# Reading an antibody interface on a LysM domain protein

A histidine stands just past the end of a helix, opening a loop that runs through leucine, valine, serine and a pair of prolines. This loop and its surroundings form the site addressed here on a LysM peptidoglycan-binding domain-containing protein from a Bacillota bacterium.

Target sequence: MELFLLRPELYRVKRGQTLSEIADAFGTTPRLLAAVNHLVSPPEEGMLLALPSSGNVYRVHGGETKTLLCGCEQTFKTRNATEHLYPGQRVIL

Starting antibody Fv: VH: EVQLVESGGGLVKPGGSLRLSCAASGFTLSQYIMSWVRQTPEKRLEWVATIRLDIRAIYFPDSVQGRFTISRDNAKNSLYLQMNSLRAEDTAVYYCARSYPIVGGKNSKSWGQGTTVTVSS VL: DIVMTQTPLSLSVTPGQPASISCKSSQSLNPPENLSYLNWYLQKPGQSPQLLIYLADIRASGVPDRFSGSGSGTDFTLKISRVEAEDVGVYYCLQVNPYGLTFGGGTKVEIK

A model of the two together, with the target as the first chain:
């Protein structure tokens, strides 16, 4: 039996919500959420956001490598919508 | 496929009024944050007005506050800029711009071609 | 009010050579989330501005990979690794916040 590929889960931004709060609630990062939605501006109440799949969210402390975190640099880039790794960053393993 | 077409520009004397129109196609205008941006003869880009999904959230810079009004007509899928008490410094090419996310390929276009307003004695 | 200061005002670049454009904001852009709504536009001669980069470093659809954006906080950079004839025009940075939009003053890029 083939797994159904569903539409991306959708979420309507509520009054006063930040992208960080939405990302926390749904097990993702602000960066990935913004990138998936091609945000050129901060989200506002009533905007309909596609939610990426939830993941294992980790906060970078410093000294980690992309390979250590995700197995290879391309996997890090694909999961996190960025090539950059820095202390304090929230990433998906 | 996404298009924004501005119209209504022209020559007007100081103190006069003009109404600019922006016809949108390929998307539903009321589902997006929309802005007017102008380009001066010196090629500076200046923000003029924004209307959000809730039309009560309308913003203007101080330079046009009280003189300009932004609105939309959902039935015509059109955005408008009413400009009153025009001054020489309002001379510019006026662009209609979509400020909410750009999705894929041809939908990456977010500005129209512009309409020229000249305010001159 | 946020002021965006863009340098240089113009660049004359030999084809195939790199170019770099700086955009500095008077206030930090979204520091708590490290997520800057800083966009780059190119206005080619006779055309309206077109989006190149958003979120400081993401290329818009269809934009060649020779364009890259970087920066955070107050300092942002657009780089063109190898300038081509089609890259001629005026480049603008734009910051977006809930209260409004601010453009940089523009950088004219020419081939020489």
């Amino acid at each position: 039996m083939e797994l159904f590929l569903l539409r991306p889960e959708l979420y309507r931004v509520k009054r006063g919500q930040t992208l960080s709060e939405i990302a926390d609630a749904f097990g993702t990062t602000p960066r990935l959420l913004a990138a998936v939605n091609h945000l050129v501006s901060p989200p506002e109440e009533g905007m309909l956001l596609a939610l990426p799949s939830s993941g294992n969210v980790y906060r970078v402390h410093g000294g980690e490598t992309k390979t250590l975190l995700c197995g290879c640099e391309q996997t890090f880039k694909t999961r996190n919508a960025t090539e950059h790794l820095y202390p304090g960053q929230r990433v998906i393993l | 496929e996404v298009q924004l077409v501005e119209s209504g520009g022209g020559l007007v004397k100081p103190g006069g009024s003009l109404r600019l129109s922006c016809a949108a196609s390929g998307f539903t205008l009321s589902q997006y944050i929309m802005s007017w941006v102008r380009q001066t003869p010196e090629k500076r880009l200046e923000w003029v007005a924004t209307i959000r999904l809730d039309i009560r959230a309308i913003y203007f810079p101080d330079s046009v506050q009280g003189r300009f009004t932004i609105s939309r007509d959902n039935a015509k899928n059109s955005l408008y800029l009413q400009m009153n008490s025009l001054r020489a410094e309002d001379t510019a090419v006026y662009y209609c711009a979509r400020s909410y996310p750009i999705v894929g390929g041809k939908n990456s276009k977010s500005w129209g071609q512009g309409t020229t307003v000249t305010v001159s004695s | 009010d946020i002021v965006m200061t863009q340098t240089p005002l113009s660049l004359s670049v030999t084809p195939g050579q790199p170019a770099s454009i700086s955009c500095k904001s008077s206030q930090s852009l979204n520091p708590p989330e490290n997520l800057s709504y800083l966009n780059w536009y190119l206005q080619k001669p006779g055309q309206s501005p077109q989006l190149l980069i958003y979120l400081a470093d993401i290329r818009a659809s269809g934009v060649p990979d020779r364009f890259s954006g970087s920066g955070s906080g107050t300092d942002f950079t657009l780089k063109i690794s190898r300038v081509e004839a089609e890259d001629v025009g005026v480049y603008y940075c734009l910051q977006v916040n809930p209260y409004g939009l601010t453009f940089g003053g523009g950088t004219k890029v020419e081939i020489k």

Nothing here is measured: every structure and every effect on binding comes from a predictive model. Binder residues carry H: for the heavy chain or L: for the light chain, and target residues have no prefix. Numbering runs sequentially along each chain and follows no antibody scheme.

## 1. L:Y54K

The framework residue L:Tyr54 hydrogen-bonds to His38 and packs against His38 and Val40. L:Y54K, applied to the starting design, yields a looser predicted binder. The variant has no reliable pose, so its contacts cannot be read. A flexible, charged lysine is probably a poor cover for this partly nonpolar patch.

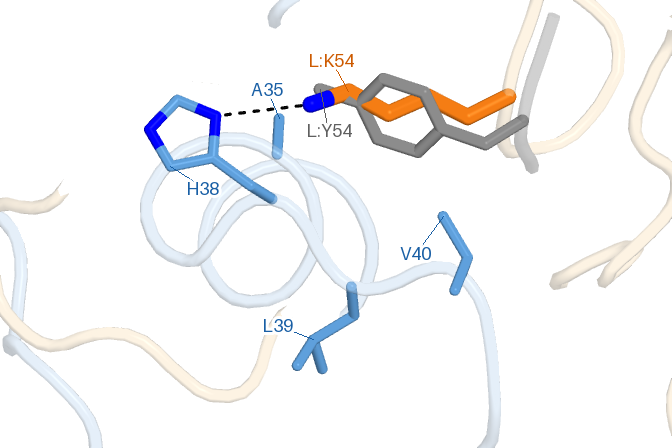
L:Y54K beside Ala35, His38, Leu39 and Val40, with the old side chain in gray, the new one in orange and target residues in blue. Throughout, dashed lines are the polar contacts of just the one model drawn; a bond that most other predictions lack is treated as absent in the text.

## 2. L:E33D

In CDR-L1, L:Glu33 rests against Ser20. When L:E33D is introduced, the modelled complex is about as tight as before. The shorter aspartate packs on Thr18 and Leu19 and hydrogen-bonds to Ser20 and the backbone of Leu19 and Ser20, while L:Asn34 loses Tyr86. These polar bonds may do little more than replace bonds to water.

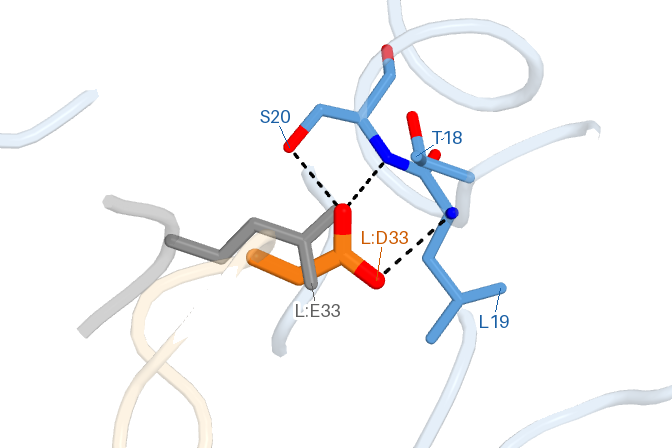
L:E33D with target residues Thr18, Leu19 and Ser20.

## 3. H:I33L

H:Ile33, in CDR-H1, packs against Glu44 and Met47. H:I33L is expected to leave affinity essentially intact. Leucine keeps Glu44 but lets go of Met47, and H:Tyr100 loses its hydrogen bond to the Leu48 backbone. Neither lost contact appears to carry much weight.

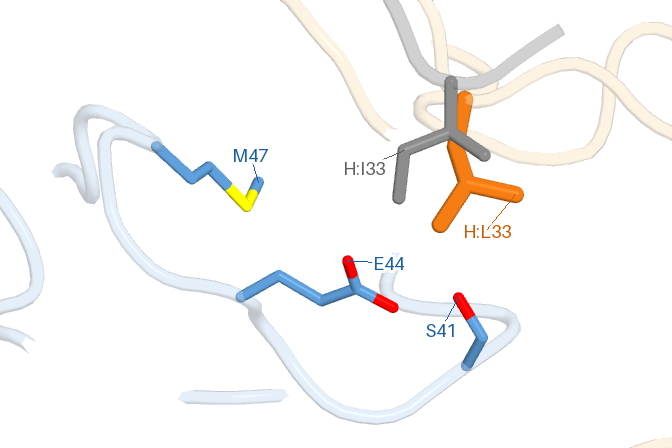
H:I33L with Ser41, Glu44 and Met47.

## 4. L:Y37V

L:Tyr37 of CDR-L1 lies along the target loop, touching Leu39, Val40, Ser41 and Pro42. The binder with L:Y37V is predicted to fall far short of the best design so far, which is still the starting one. No dependable pose emerges. Valine is probably too short to span the stretch that the ring covers.

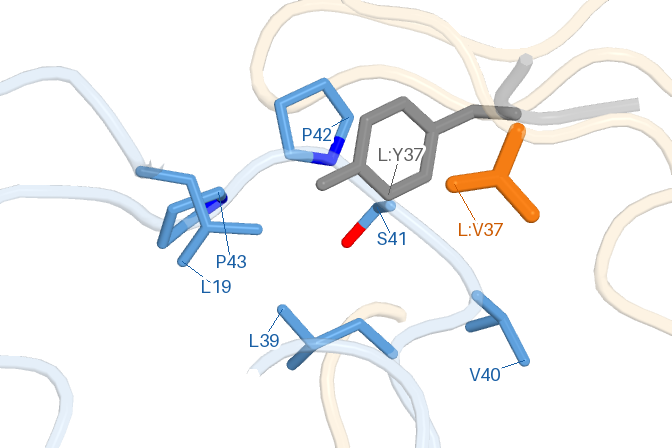
L:Y37V laid onto the earlier pose, with Leu19 and the loop from Leu39 to Pro43.

## 5. L:Y37H

L:Y37H puts a smaller ring in place of the tyrosine that covers Leu39 through Pro42. It yields a much looser predicted binder, again with an uncertain pose. A flat ring alone seems insufficient, perhaps because histidine offers less surface and is more polar.

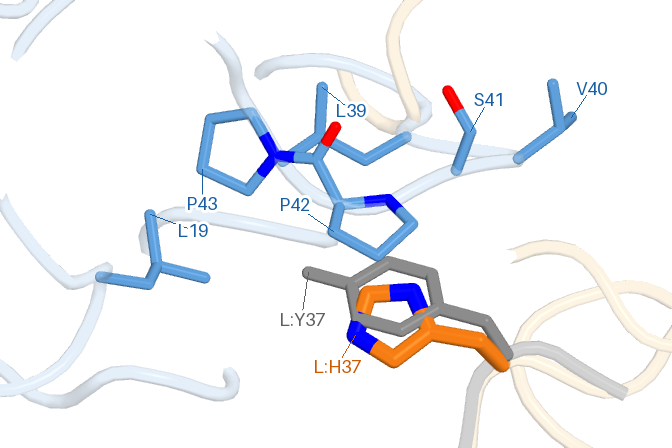
L:Y37H superposed on the earlier pose, near Leu19 and Leu39 through Pro43.

## 6. L:N34P

L:Asn34, also in CDR-L1, touches Tyr86. When L:N34P is introduced, the computed strength of the complex is hardly different. Proline packs on Pro30 instead, and the bond from H:Tyr100 to the Leu48 backbone disappears. One peripheral contact seems to stand in for another.

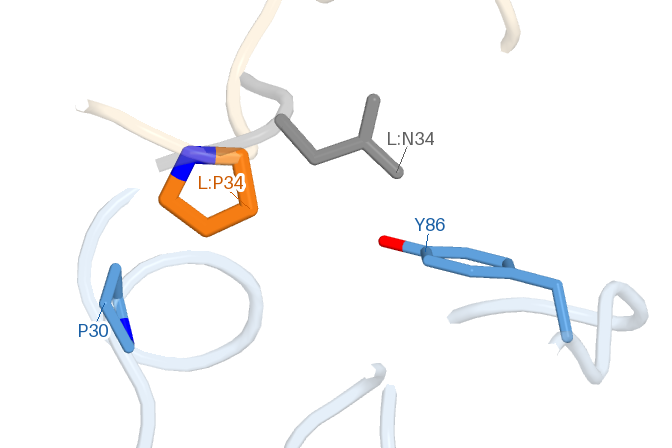
L:N34P with Pro30 and Tyr86.

## 7. H:Y100K

In CDR-H3, H:Tyr100 packs on Met47 and hydrogen-bonds to the Leu48 backbone. H:Y100K is expected to leave affinity about where it is. Lysine only brushes Asn37 and Val40, which suggests that this tyrosine contributes little despite its contacts.

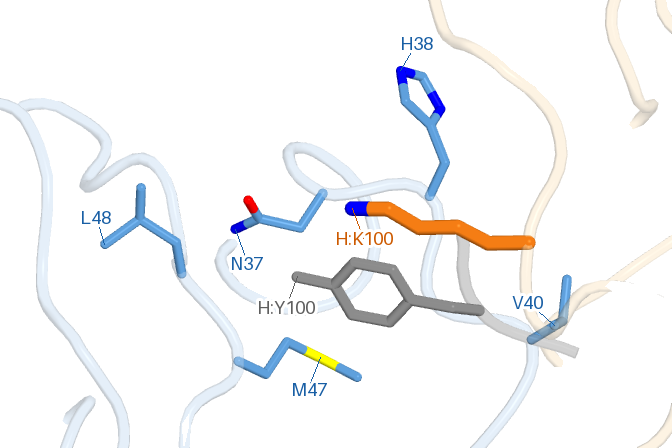
H:Y100K with Asn37, His38, Val40, Met47 and Leu48.

## 8. L:Y37Q

L:Y37Q replaces the ring lying on Leu39 through Pro42 with a flexible amide. In the prediction, this binder badly underperforms the best design so far and finds no settled pose. Glutamine can form hydrogen bonds, but it lacks the broad face that this loop apparently needs.

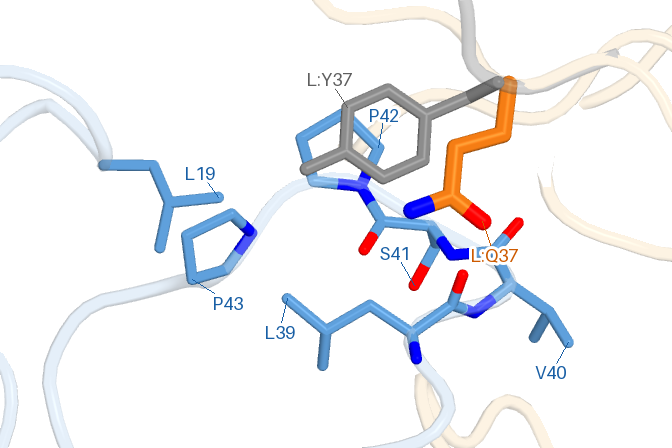
L:Y37Q placed on the earlier pose, with Leu19 and Leu39 through Pro43.

## 9. L:Y54L

L:Y54L puts leucine where tyrosine bonds to His38 and packs on His38 and Val40. It yields a binder predicted to be roughly equivalent to the best design so far. Leucine packs on His38, Leu39 and Val40 without the hydrogen bond, and H:Tyr100 loses its bond to Leu48. In this setting, nonpolar packing seems to compensate in a way that lysine does not.

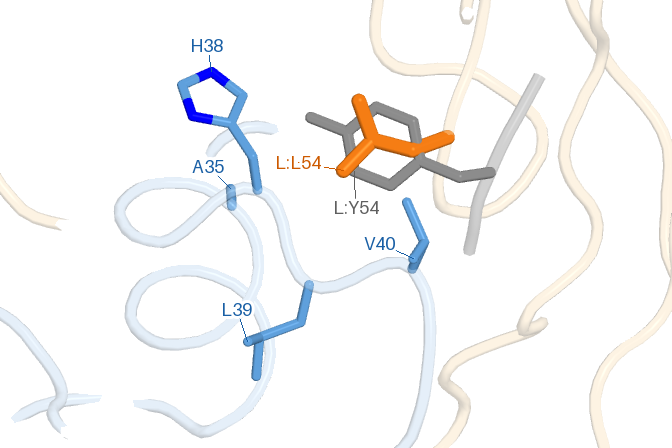
L:Y54L with Ala35, His38, Leu39 and Val40.

## 10. L:Y37K

L:Y37K brings a long, positive side chain to the tyrosine's place along Leu39 through Pro42. With it, the modelled complex is far weaker and has no trustworthy pose. Together with valine, histidine and glutamine, lysine points to a need for a large aromatic surface here.

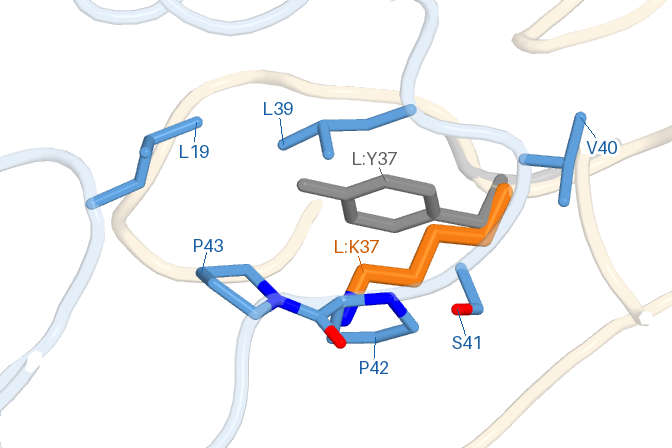
L:Y37K overlaid on the earlier pose, with Leu19 and Leu39 through Pro43.

## 11. L:D57E

L:Asp57, in CDR-L2, forms a salt bridge with Arg31. L:D57E is expected to raise affinity, and it is carried forward. Glutamate keeps the bridge, hydrogen-bonds to Thr82 and the Glu83 backbone, and packs on Thr82 and His84. Nearby, L:Leu55 gains Ala35 and L:Ile58 loses Arg31. The extra methylene probably lets the acid reach a second target loop while still holding the arginine.

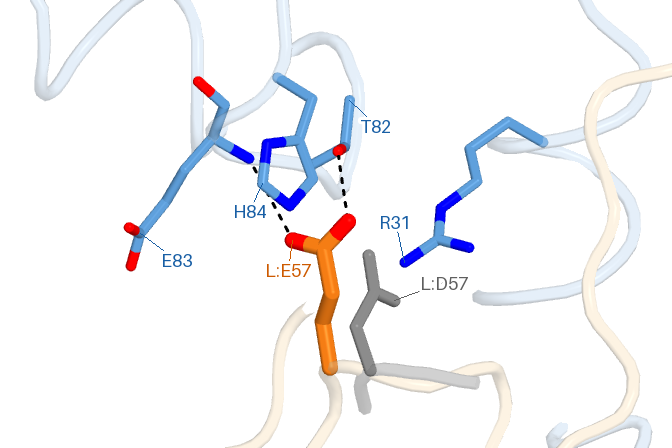
L:D57E with Arg31, Thr82, Glu83 and His84.

## 12. H:S99N

In the best design so far, H:Ser99 of CDR-H3 only grazes Val40. The binder with H:S99N is predicted to match that design. Asparagine makes the same faint contact, so the larger polar group apparently finds nothing useful to engage.

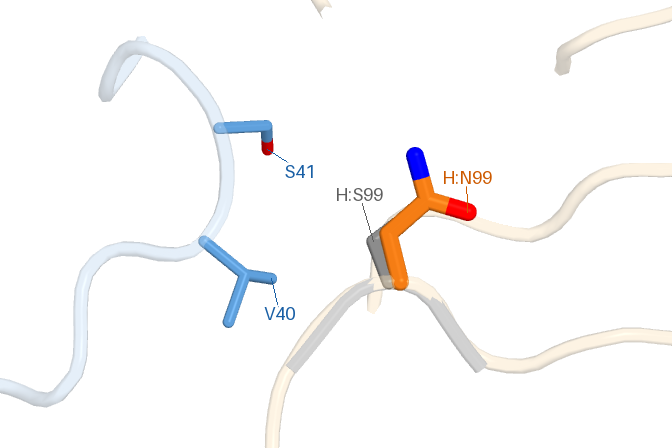
H:S99N with Val40 and Ser41.

## 13. H:I33R

H:I33R replaces the isoleucine on Glu44 and Met47 with a long, basic side chain. It yields a tighter predicted binder and is kept alongside L:D57E. Arginine makes only glancing contact with Ser41, Pro42 and Glu44, while H:Leu53 trades its packing on Met47 for a backbone hydrogen bond to Glu44. The contacts do not clearly explain the gain. Positive charge near Glu44 and Glu45 may help, although the new arginine forms no salt bridge.

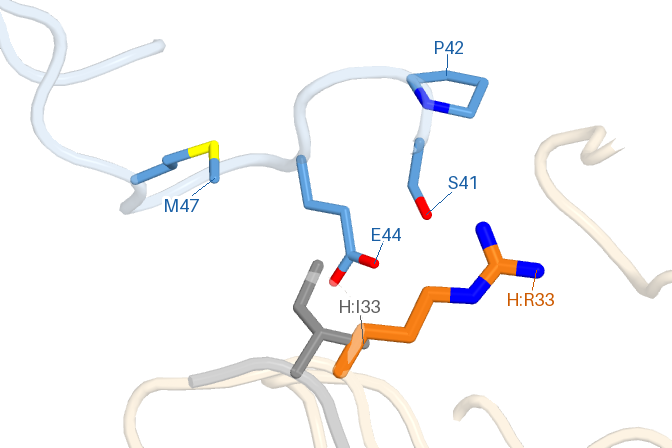
H:I33R with Ser41, Pro42, Glu44 and Met47.

## 14. H:I102R

H:Ile102, in CDR-H3, has no lasting contact with the target. When H:I102R is introduced, the modelled complex is tighter, and this becomes the best design so far. Arginine hydrogen-bonds to Asn37 and to the backbone of Asn37 and Leu48, and it packs on Met47.

Its neighbor H:Pro101 gains a backbone-to-backbone hydrogen bond with Val40 and packing on Pro43. At Glu44, H:Arg52 loses its packing and H:Leu53 exchanges its hydrogen bond for packing. Arginine's reach and hydrogen-bond donors probably anchor CDR-H3 and seat it closer to the target loop.

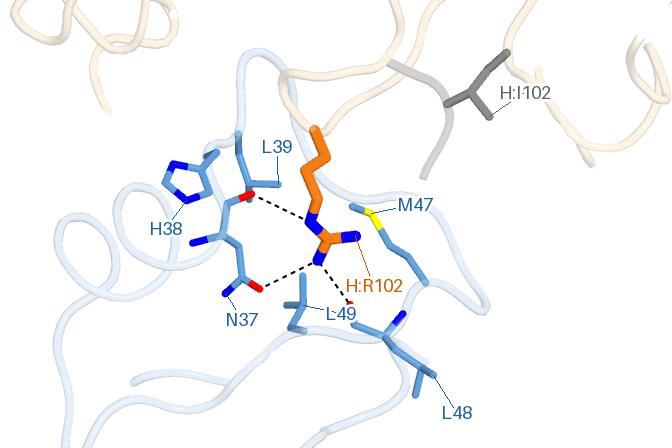
H:I102R with Asn37, His38, Leu39, Met47, Leu48 and Leu49, the old binder laid onto the new pose.

## 15. H:R102T

H:R102T shortens the side chain that now engages Asn37, Met47 and Leu48. It is expected to lower affinity, so arginine stays. Threonine holds no steady contact, H:Pro101 loses its Val40 bond and Pro43 packing, and H:Arg52 and H:Leu53 return to earlier contacts. Like isoleucine, threonine seems too short to anchor the loop.

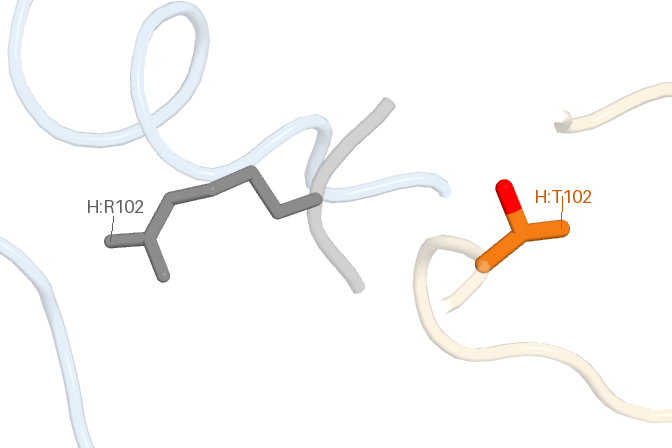
H:R102T, with the old binder laid onto the new pose and no target residue near enough to draw.

## 16. L:L35R

L:Leu35 of CDR-L1 packs against Arg31. The binder with L:L35R is predicted to perform about as well as the best design so far. The new arginine makes no persistent target contact, and H:Leu53 loses its packing on Glu44. The leucine's contact looks dispensable, and the flexible replacement may simply turn toward solvent.

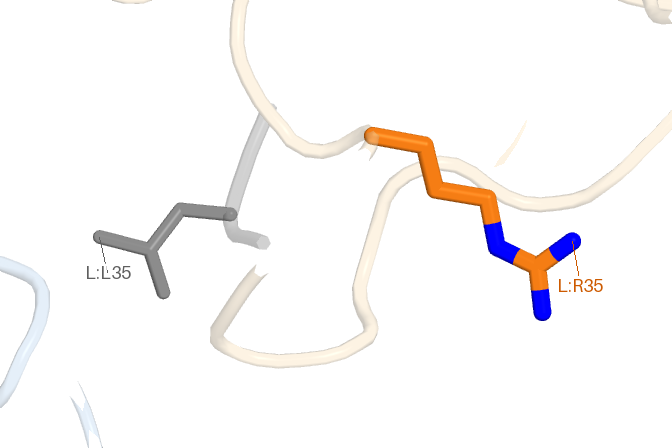
L:L35R, with the old binder superposed on the new pose and no target residue within drawing range.

## 17. L:L55Y

In CDR-L2, L:Leu55 packs on the helical residues Ala34 and Ala35, and its backbone hydrogen-bonds to Arg31. L:L55Y yields a far looser predicted binder. Tyrosine packs on Leu19, Pro30, Arg31 and Ala34, but the pose shifts. H:Pro101 loses its Val40 bond and its packing on Pro43 and Met47, while H:Arg52 and H:Leu53 regain older contacts. The ring is probably too bulky for the spot over the alanines and pushes the interface out of register.

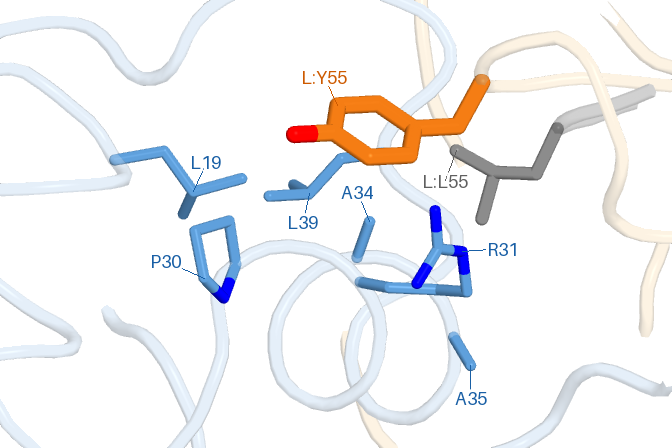
L:L55Y with Leu19, Pro30, Arg31, Ala34, Ala35 and Leu39.

## 18. L:Y54L

L:Y54L is now applied to the binder carrying L:D57E, H:I33R and H:I102R, where L:Tyr54 still bonds to His38 and packs on His38 and Val40. This time the modelled complex is weaker. Leucine keeps the packing but lacks the hydrogen bond and, unlike in design 9, does not reach Leu39. H:Pro101 loses its hold on Val40, Pro43 and Met47, and new contacts with Glu44 and His38 elsewhere do not make up for it. Tyrosine may help sustain the closer seating of CDR-H3, which would explain why leucine suffices only in the earlier background.

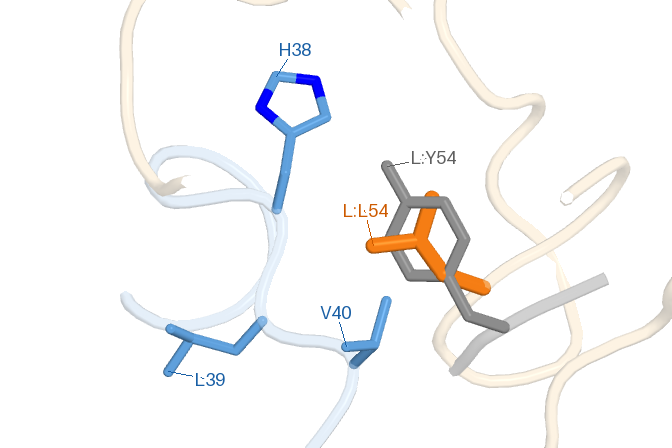
L:Y54L with His38, Leu39 and Val40.

## The resulting binder

The best overall is design 14, which combines L:D57E, H:I33R and H:I102R. It is predicted to bind far better than the starting design, and its interface is modelled with confidence.

Final sequence: VH: EVQLVESGGGLVKPGGSLRLSCAASGFTLSQYRMSWVRQTPEKRLEWVATIRLDIRAIYFPDSVQGRFTISRDNAKNSLYLQMNSLRAEDTAVYYCARSYPRVGGKNSKSWGQGTTVTVSS VL: DIVMTQTPLSLSVTPGQPASISCKSSQSLNPPENLSYLNWYLQKPGQSPQLLIYLAEIRASGVPDRFSGSGSGTDFTLKISRVEAEDVGVYYCLQVNPYGLTFGGGTKVEIK

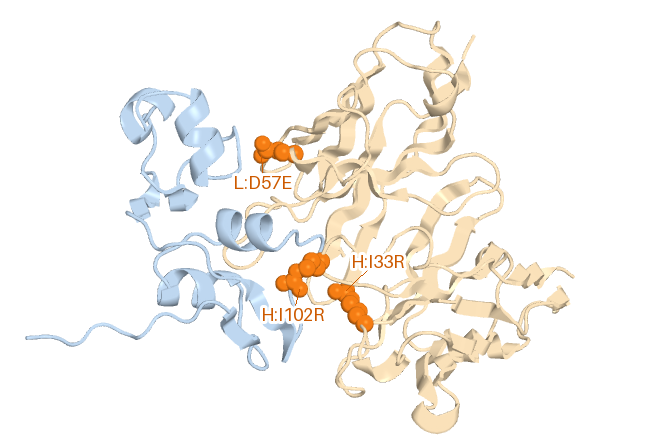
The whole final complex, with the target in pale blue, the binder in pale orange and the side chains that differ from the start as orange spheres.

## What this target asks of a binder

The predictions favor an interface centered on the loop from His38 to Pro43. L:Tyr37 supplies a broad aromatic face over Leu39 through Pro42, and every replacement tried is strongly disfavored. L:Tyr54 both packs on and hydrogen-bonds to His38, with leucine an adequate stand-in only in the starting design.

Around that center, the predictions favor long side chains that reach polar partners. Glutamate at L:57 links Arg31 to Thr82, Glu83 and His84. Arginine at H:102 reaches Asn37 and the Leu48 backbone, and it appears to help H:Pro101 pair with Val40. Arginine is also preferred at H:33, near Glu44, for less certain reasons. Over Ala34 and Ala35, the more compact leucine suits L:55.

The changes to avoid, on these predictions, are smaller or nonaromatic residues at L:37, lysine at L:54, a bulky ring at L:55 and a short side chain at H:102. The substitutions tried at L:33, L:34, L:35, H:99 and H:100 make little predicted difference, so those positions appear to offer the most freedom.